# Designing a minibinder against a DUF995 protein

The target is a DUF995 domain-containing protein from Rhodobacterales, possibly a single domain of it. The site is a surface of β-strands and neighboring loops, offering both hydrophobic side chains and backbone groups free to hydrogen-bond.

Target sequence: MAVAGGWMSWHSHFMRMFAFIFFALVPSLAHAAMTAEEFDAYTKGKTFIYGAGGAPYGIEQYLDNRRVRWSFVEGECQEGEWFEEDGLICFVYDTEPEPQCWSFEAGPDGLIARFENDPTEVELYEAGQSETPLICPGPDVGV

Starting binder, a helical 76-residue protein: DDEEIERLFRKFGNFESFLEALPAIARMFGYDPDDPEVAKLSPQEQLERALNTFFERFGGNLSDEAKERILARIRQ

This is the structural model for those sequences.
């Protein structure tokens, strides 16, 4: 019975074991997470629409000095900042004390972000980008 | 062209999901449905105003032909 181990695994054309080997040999499909410098260069001065599951999720404006303005669709604006920690891009908002940390990568159609506090929850993607500021009503900022 | 607008719609799932999201996104960039000048418009005209706001803010990569085709599609 010489065909079970190495031969069947090698000829996994009957059992699709080749997908396992090829998956391990093609790590280029797994893009590395963006560094803070790459993320800053990509996002600074822009406003991004993020989608989840084919629907708009929220909008983030990226300002100088790693400051941000965020709003859920039909939500109120929140202001905060982002920073890098342990290879992640983490966001803190004035109204939210807990950092929300994401791994970002540049895909062929723009940013892909995975929530790292709970990676099974939601993956966001770039649905659009603009140089136009997010409109946040507020008497103190003159918008 | 059709490929250009399909790339846009795919970002929102499909054309109908794009239209459903459009007024809410546009409000965040200056579309104000509570403005008396907007509120007096028909629902179709309000949707076109929201679309034009979206084009002004996020349509930089869309050709004029693509914008016209999207506009024609919502009028059907």
């Amino acid at each position: 019975m010489a065909v079970a181990g190495g031969w069947m695994s090698w000829h996994s054309h009957f059992m699709r074991m080749f997908a396992f080997i090829f998956f391990a040999l093609v790590p280029s499909l797994a893009h590395a997470a963006m560094t803070a410098e790459e993320f800053d260069a990509y996002t600074k001065g822009k406003t991004f629409i993020y989608g989840a599951g084919g629907a708009p999720y929220g909008i983030e404006q990226y300002l100088d000095n790693r400051r941000v303005r965020w709003s859920f669709v039909e939500g109120e604006c929140q202001e905060g900042e982002w920073f890098e920690e342990d290879g992640l891009i983490c966001f803190v908002y004035d109204t939210e004390p807990e950092p929300q940390c994401w791994s970002f990568e540049a895909g062929p159609d723009g940013l892909i972000a995975r929530f790292e506090n709970d990676p099974t929850e939601v993956e966001l993607y770039e649905a659009g980008q603009s140089e136009t500021p997010l409109i946040c009503p507020g008497p103190d900022v003159g918008v | 062209d059709d490929e250009e607008i399909e790339r846009l719609f795919r970002k929102f799932g499909n054309f109908e999901s794009f239209l459903e999201a459009l007024p809410a996104i546009a409000r965040m960039f200056g579309y104000d449905p509570d403005d008396p000048e907007v509120a007096k418009l028909s629902p179709q005209e309000q949707l076109e105003r929201a679309l034009n706001t979206f084009f002004e803010r996020f349509g930089g990569n869309l050709s004029d032909e693509a914008k016209e085709r999207i506009l024609a599609r919502i009028r059907q």

Every structure and binding outcome here comes from a prediction model, not from measurement. Each step mutates the binder and compares it with the parent sequence, the best design so far.

## M28H + T53V

Say we engineer M28H + T53V into the binder. Gain, loss, or no real change? A large predicted gain, and this becomes the parent sequence.

In helix 2, M28 packs against target I59, S71, V73 and L134. H28 keeps I59, L134 and a backbone pairing with target I135, and adds a hydrogen bond to the target's V73 backbone. A ring that both packs and hydrogen-bonds may suit this spot, though V53, off the interface in helix 4, could contribute.

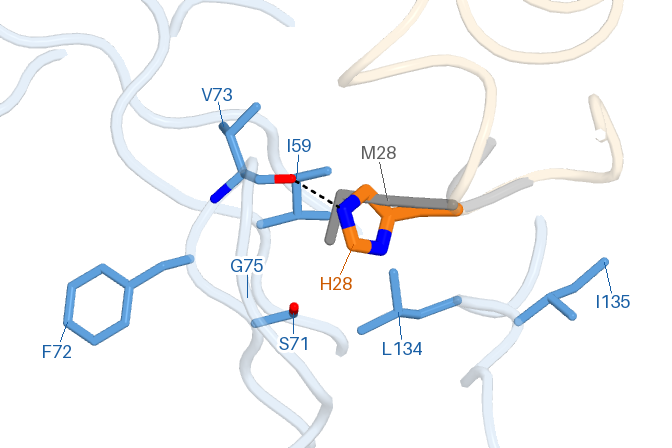
M28H near target I59, V73 and L134, with the old side chain gray, the new one orange and target residues blue. Each close-up shows one of several predicted models, with close polar atoms joined by dashes; the text counts only contacts that most of the models share.

## K11Q + P36A + K40R

Would K11Q + P36A + K40R make a stronger or weaker candidate? Much weaker, the model suggests.

From helix 1, K11 hydrogen-bonds to the backbone of target D109 and E126. Shorter, uncharged glutamine loses these bonds, a plausible cost. Positions 36 and 40, in helix 3, make no lasting target contact.

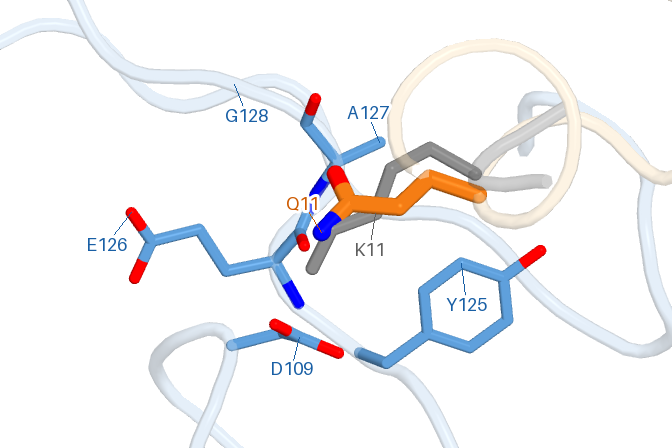
K11Q beside target D109, Y125 and E126.

## K11T + F58N

Would K11T + F58N hurt how this binder sticks? Yes, it is predicted to hurt badly.

Threonine also loses lysine's side-chain bonds. In helix 4, F58 lies across target I49 and G128 through S130, whereas N58 only hydrogen-bonds to S130. Either loss could matter.

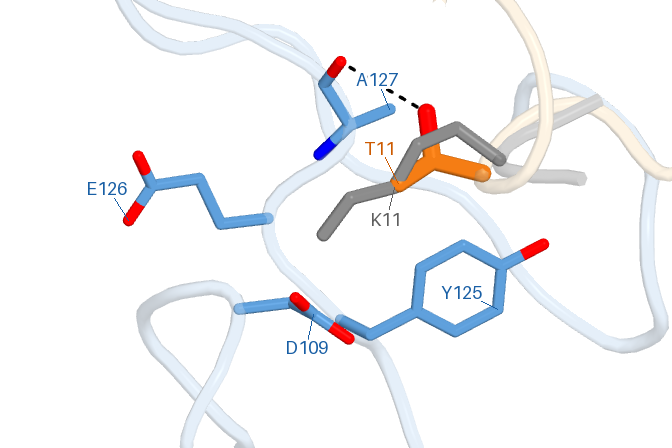
K11T beside target D109, E126 and A127.

## K11M + F12M + I25R

What is the expected outcome of K11M + F12M + I25R? Probably much diminished binding.

The model cannot place this variant reliably, so its contacts are unknown. In the parent sequence, F12 and I25 both rest on target P56, and arginine may bring an unwelcome charge to that hydrophobic contact.

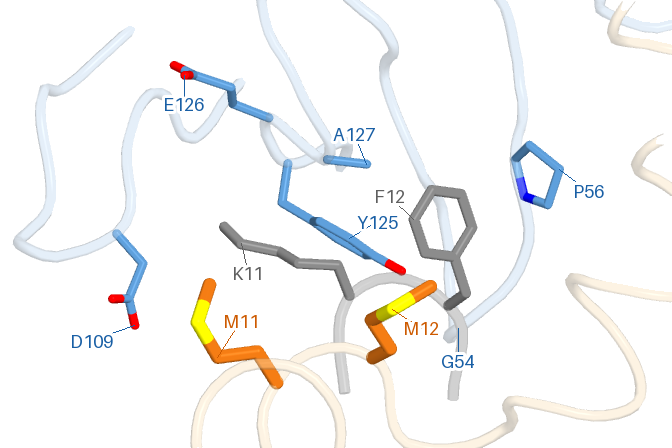
K11M + F12M laid onto the parent's pose, near target P56, D109 and E126.

## I25A + H28F

If I25A + H28F were made, would it lose grip? Yes, its predicted grip loosens greatly.

Again, no dependable binding arrangement emerges. Alanine removes most of the side chain that meets target P56, and phenylalanine cannot make histidine's hydrogen bond. This step cannot separate the two.

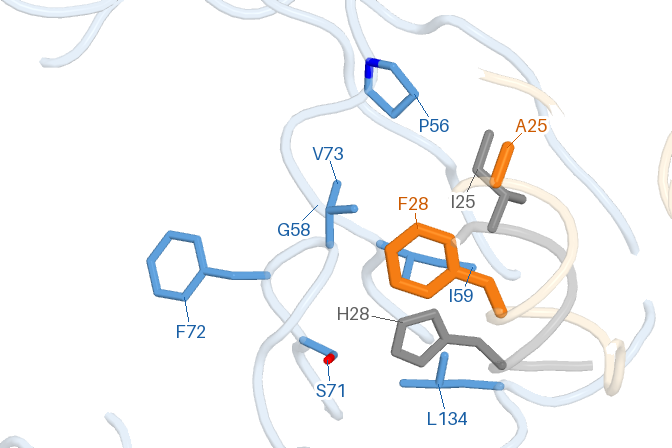
I25A + H28F near target P56, I59 and V73.

## A24R + F29L

Suppose we introduce A24R + F29L. Gain, loss, or no change? A large predicted loss.

R24 forms a salt bridge with target E74. But where F29, also in helix 2, nestles among target T47, I59, P133 and L134, L29 merely grazes I135. Losing the ring probably outweighs the new charge pair.

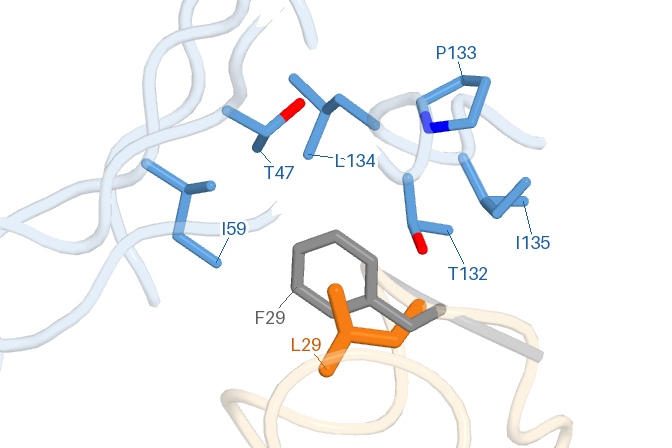
F29L among target T47, I59, P133 and L134.

## K11Y + A24L + I25M

Is K11Y + A24L + I25M a stronger or weaker candidate? Far weaker, by prediction.

L24 packs against target V73 and E74, and M25 adds target I49. However, Y11 lacks lysine's side-chain bonds, and binder F29 leaves target P133 and L134. The extra hydrophobic contact apparently does not compensate.

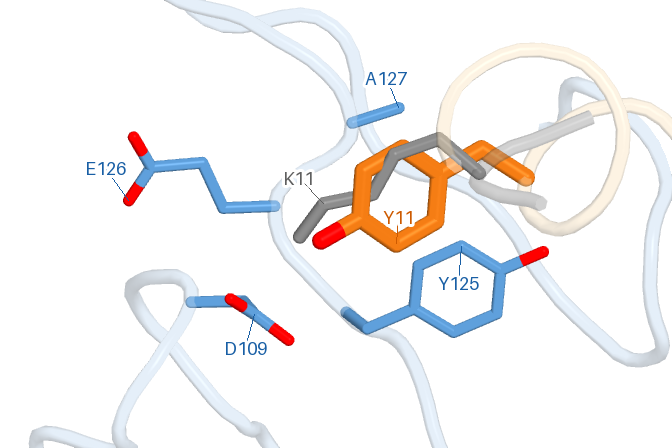
K11Y beside target D109, Y125 and E126.

## H28I + F29L + F54Y

Would H28I + F29L + F54Y hurt binding? Yes, severely, the model predicts.

I28 loses the hydrogen bonds to target V73 and I135, and L29 again makes only glancing contact. Binder position 54 just brushes target I49 with either ring, so the damage likely lies in helix 2.

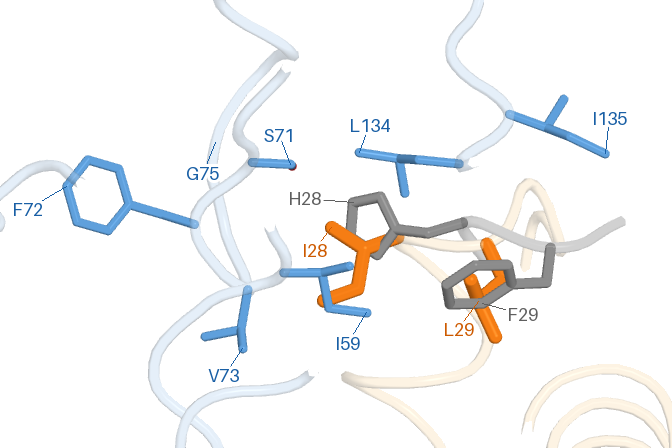
H28I + F29L near target I59, V73 and I135.

## K11R + H28R + E56R

What should we expect from K11R + H28R + E56R? Probably much weaker binding.

R28 adds hydrogen bonds to target S71 and the backbone of F72 and G75, while R11 loses those to target D109 and E126. Binder position 56 stays off the interface. More hydrogen bonds at one position do not guarantee a better design.

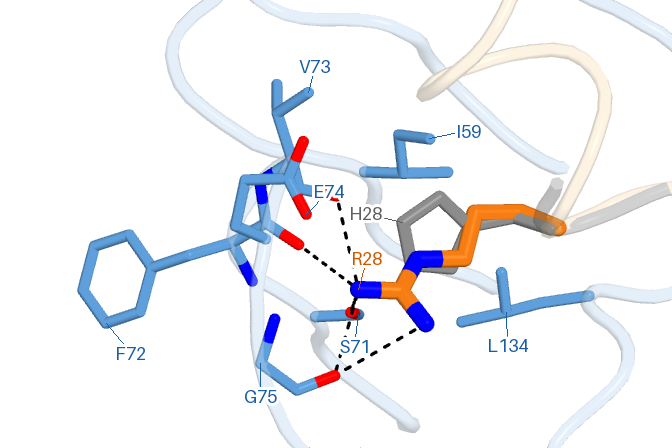
H28R near target S71, F72, V73 and G75.

## A21Q + F54I + F58L

Would A21Q + F54I + F58L lose grip? Yes, its grip is expected to loosen.

Q21 still touches target P56, but I54 falls away from target I49 and L58 misses target G128. Binder F29 also loses target I59, P133 and L134. Smaller side chains in helix 4 may seat the binder less well.

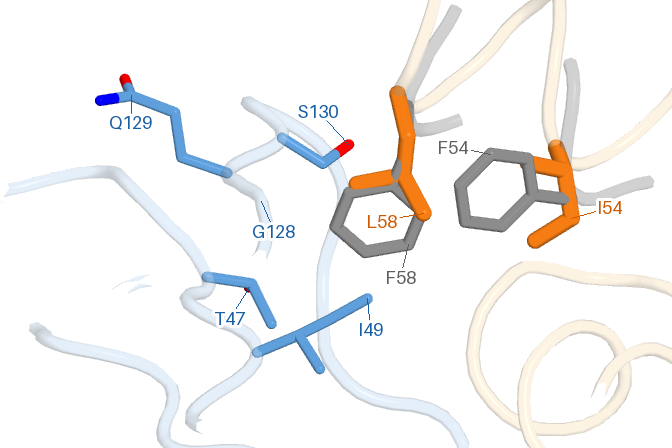
F54I + F58L near target I49 and G128 through S130.

## K11T + I25L

Say we try K11T + I25L. Gain, loss, or no change? A large computed loss.

L25 reaches target I49 and I59 as well as P56. Yet T11 gives up lysine's side-chain bonds, binder G13 loses its backbone bond to target G54, and binder F29 again leaves target P133 and L134. Better local packing may come at the expense of the overall fit.

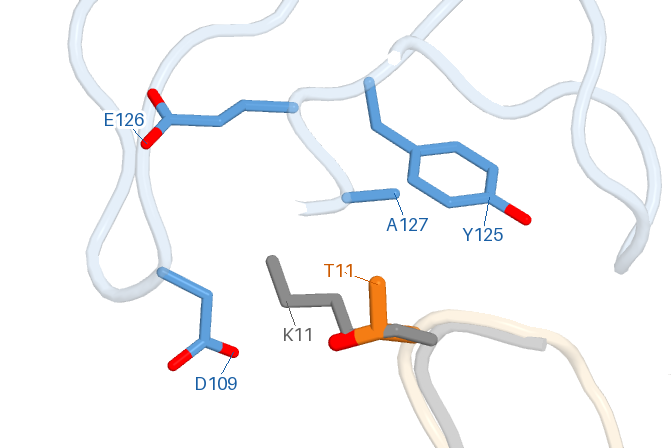
K11T next to target D109, Y125 and E126.

## K11R + F58L

Would K11R + F58L be stronger or weaker? Weaker, it seems from the model.

This time R11 keeps the bond to target D109, though not E126. L58 loses target G128 and Q129, and binder F29 slips off target P133 and L134. Leucine seems to cover this strand less well than a flat ring.

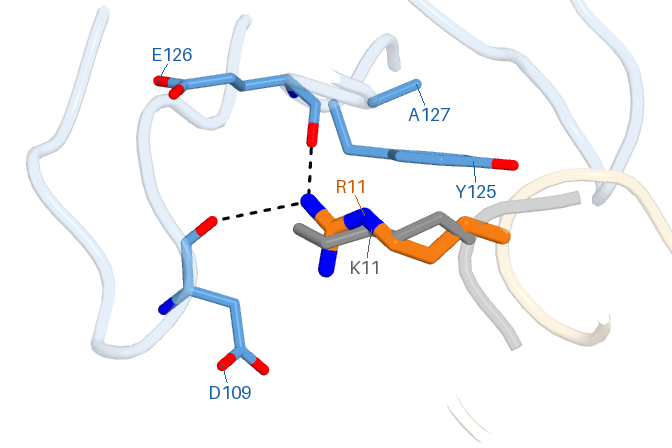
K11R beside target D109, E126 and A127.

## L8F + Y31L + P43E

Would L8F + Y31L + P43E hurt how the binder sticks? No, it is predicted to help, and it becomes the parent sequence.

These positions, in helix 1, a loop and helix 4, have no steady contact with the target before or after. Binder A24 gains target V73, while K11 loses its bond to target E126. The contacts do not explain the gain, which may come from the binder's own fold.

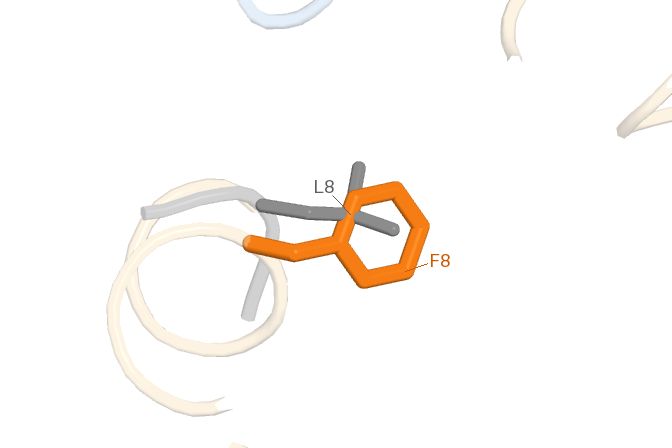
L8F, with no target residue close enough to be drawn.

## K11Q + R57L

What is the expected outcome of K11Q + R57L? Probably greatly diminished binding.

In helix 4, L57 keeps arginine's backbone bond to target S130 and its packing on T132. Q11 even bonds to the backbone of target E126, so contacts offer no explanation. Losing lysine's charge is one suspect.

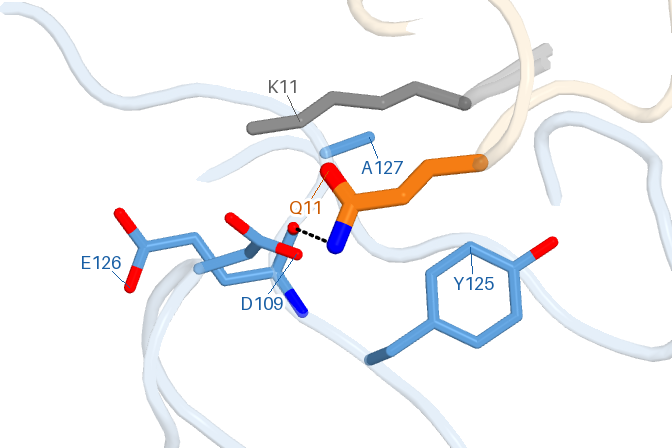
K11Q near target Y125, E126 and A127.

## A21G + H28F

If A21G + H28F were made, would it lose grip? No, its predicted grip stays about the same, and the parent sequence stands.

G21 loses target P56. F28 trades the hydrogen bond to target V73 for packing against S71, V73 and C77. Since phenylalanine is tolerated here, I25A becomes the likelier cause of the drop with I25A + H28F, although the parent sequences differ.

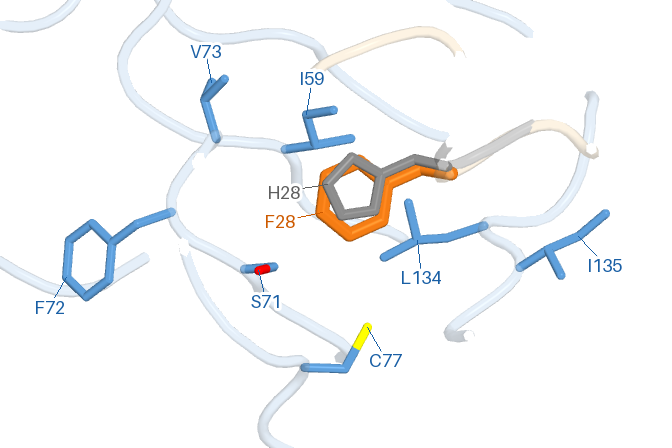
H28F among target I59, S71, V73 and C77.

## R57V

Say we engineer R57V alone. Gain, loss, or no change? A predicted gain, and it is carried forward.

V57 preserves the backbone bond to target S130 and the packing on T132, while binder I25 gains target V73. Arginine's charge is apparently dispensable, and compact valine may fit more easily. This also points toward K11Q as the problem in K11Q + R57L, though leucine is not valine.

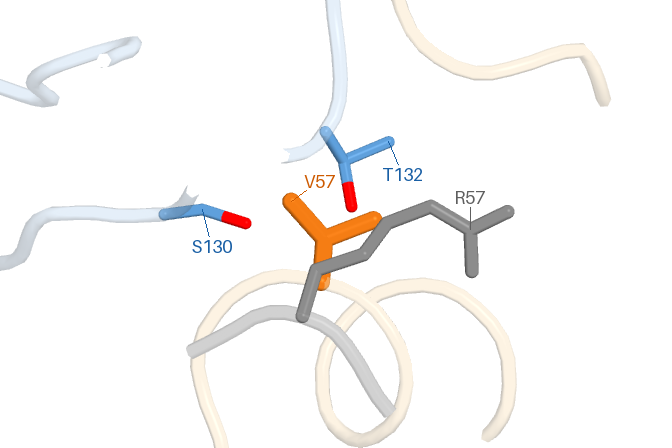
R57V beside target S130 and T132.

## I25Y

Would I25Y be a stronger or weaker candidate? Neither; it is modelled as about equivalent, so I25 stays.

Y25 keeps target I49 and V73 and exchanges P56 for I59, which binder F29 loses. Binder K11 also loses target D109, while F54 gains target I49. The larger ring seems to redistribute contacts without net benefit.

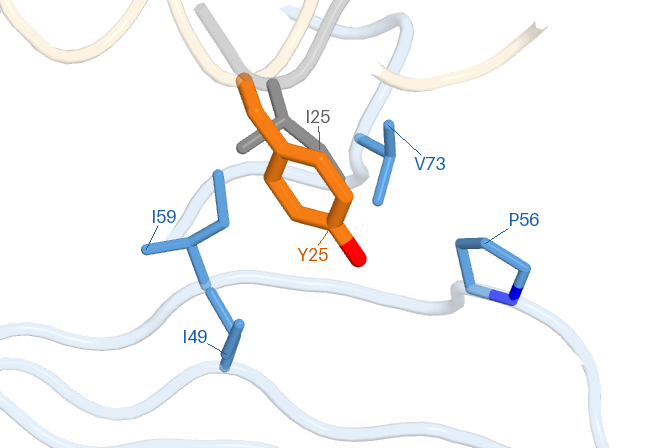
I25Y among target I49, P56, I59 and V73.

## What this target wants

The best design carries L8F + M28H + Y31L + P43E + T53V + R57V and is predicted to bind far better than the starting binder.

Final sequence: DDEEIERFFRKFGNFESFLEALPAIARHFGLDPDDPEVAKLSEQEQLERALNVFFEVFGGNLSDEAKERILARIRQ

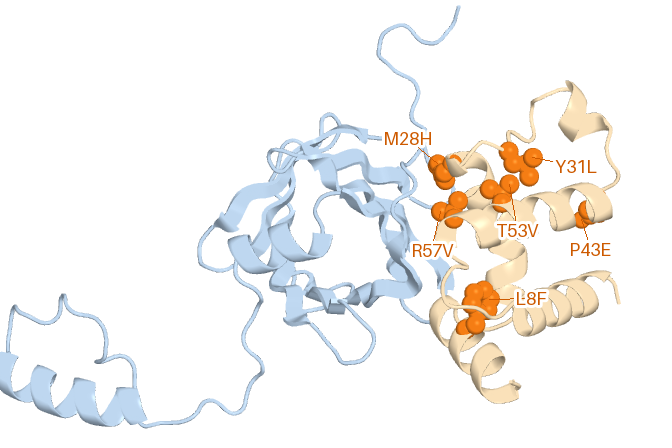
The final complex, with the target pale blue, the binder pale orange and the changed side chains as orange spheres.

The predictions favor a hydrophobic center on helix 2. Binder F29 should stay against target T47, I59, P133 and L134. Position 25 suits a sizeable, largely hydrophobic side chain, isoleucine or tyrosine, near target I49 and V73. Position 28 suits a ring, either histidine bonding to the target's F72 and V73 backbone or phenylalanine packing nearby.

On the flanks, they favor lysine at binder position 11, reaching the backbone of target D109, with F12 resting on target P56 and A127. Every variant replacing that lysine fares worse, although none changes it alone. In helix 4, they favor valine over arginine at 57, beside target T132, and phenylalanine at 58, across target I49 and G128 through S130.

With the caution that these mutations all come in combinations, the predictions argue against shrinking F29 or F58, putting alanine or arginine at 25, and adding contacts at the price of pulling F29 off the target's P133 and L134 loop.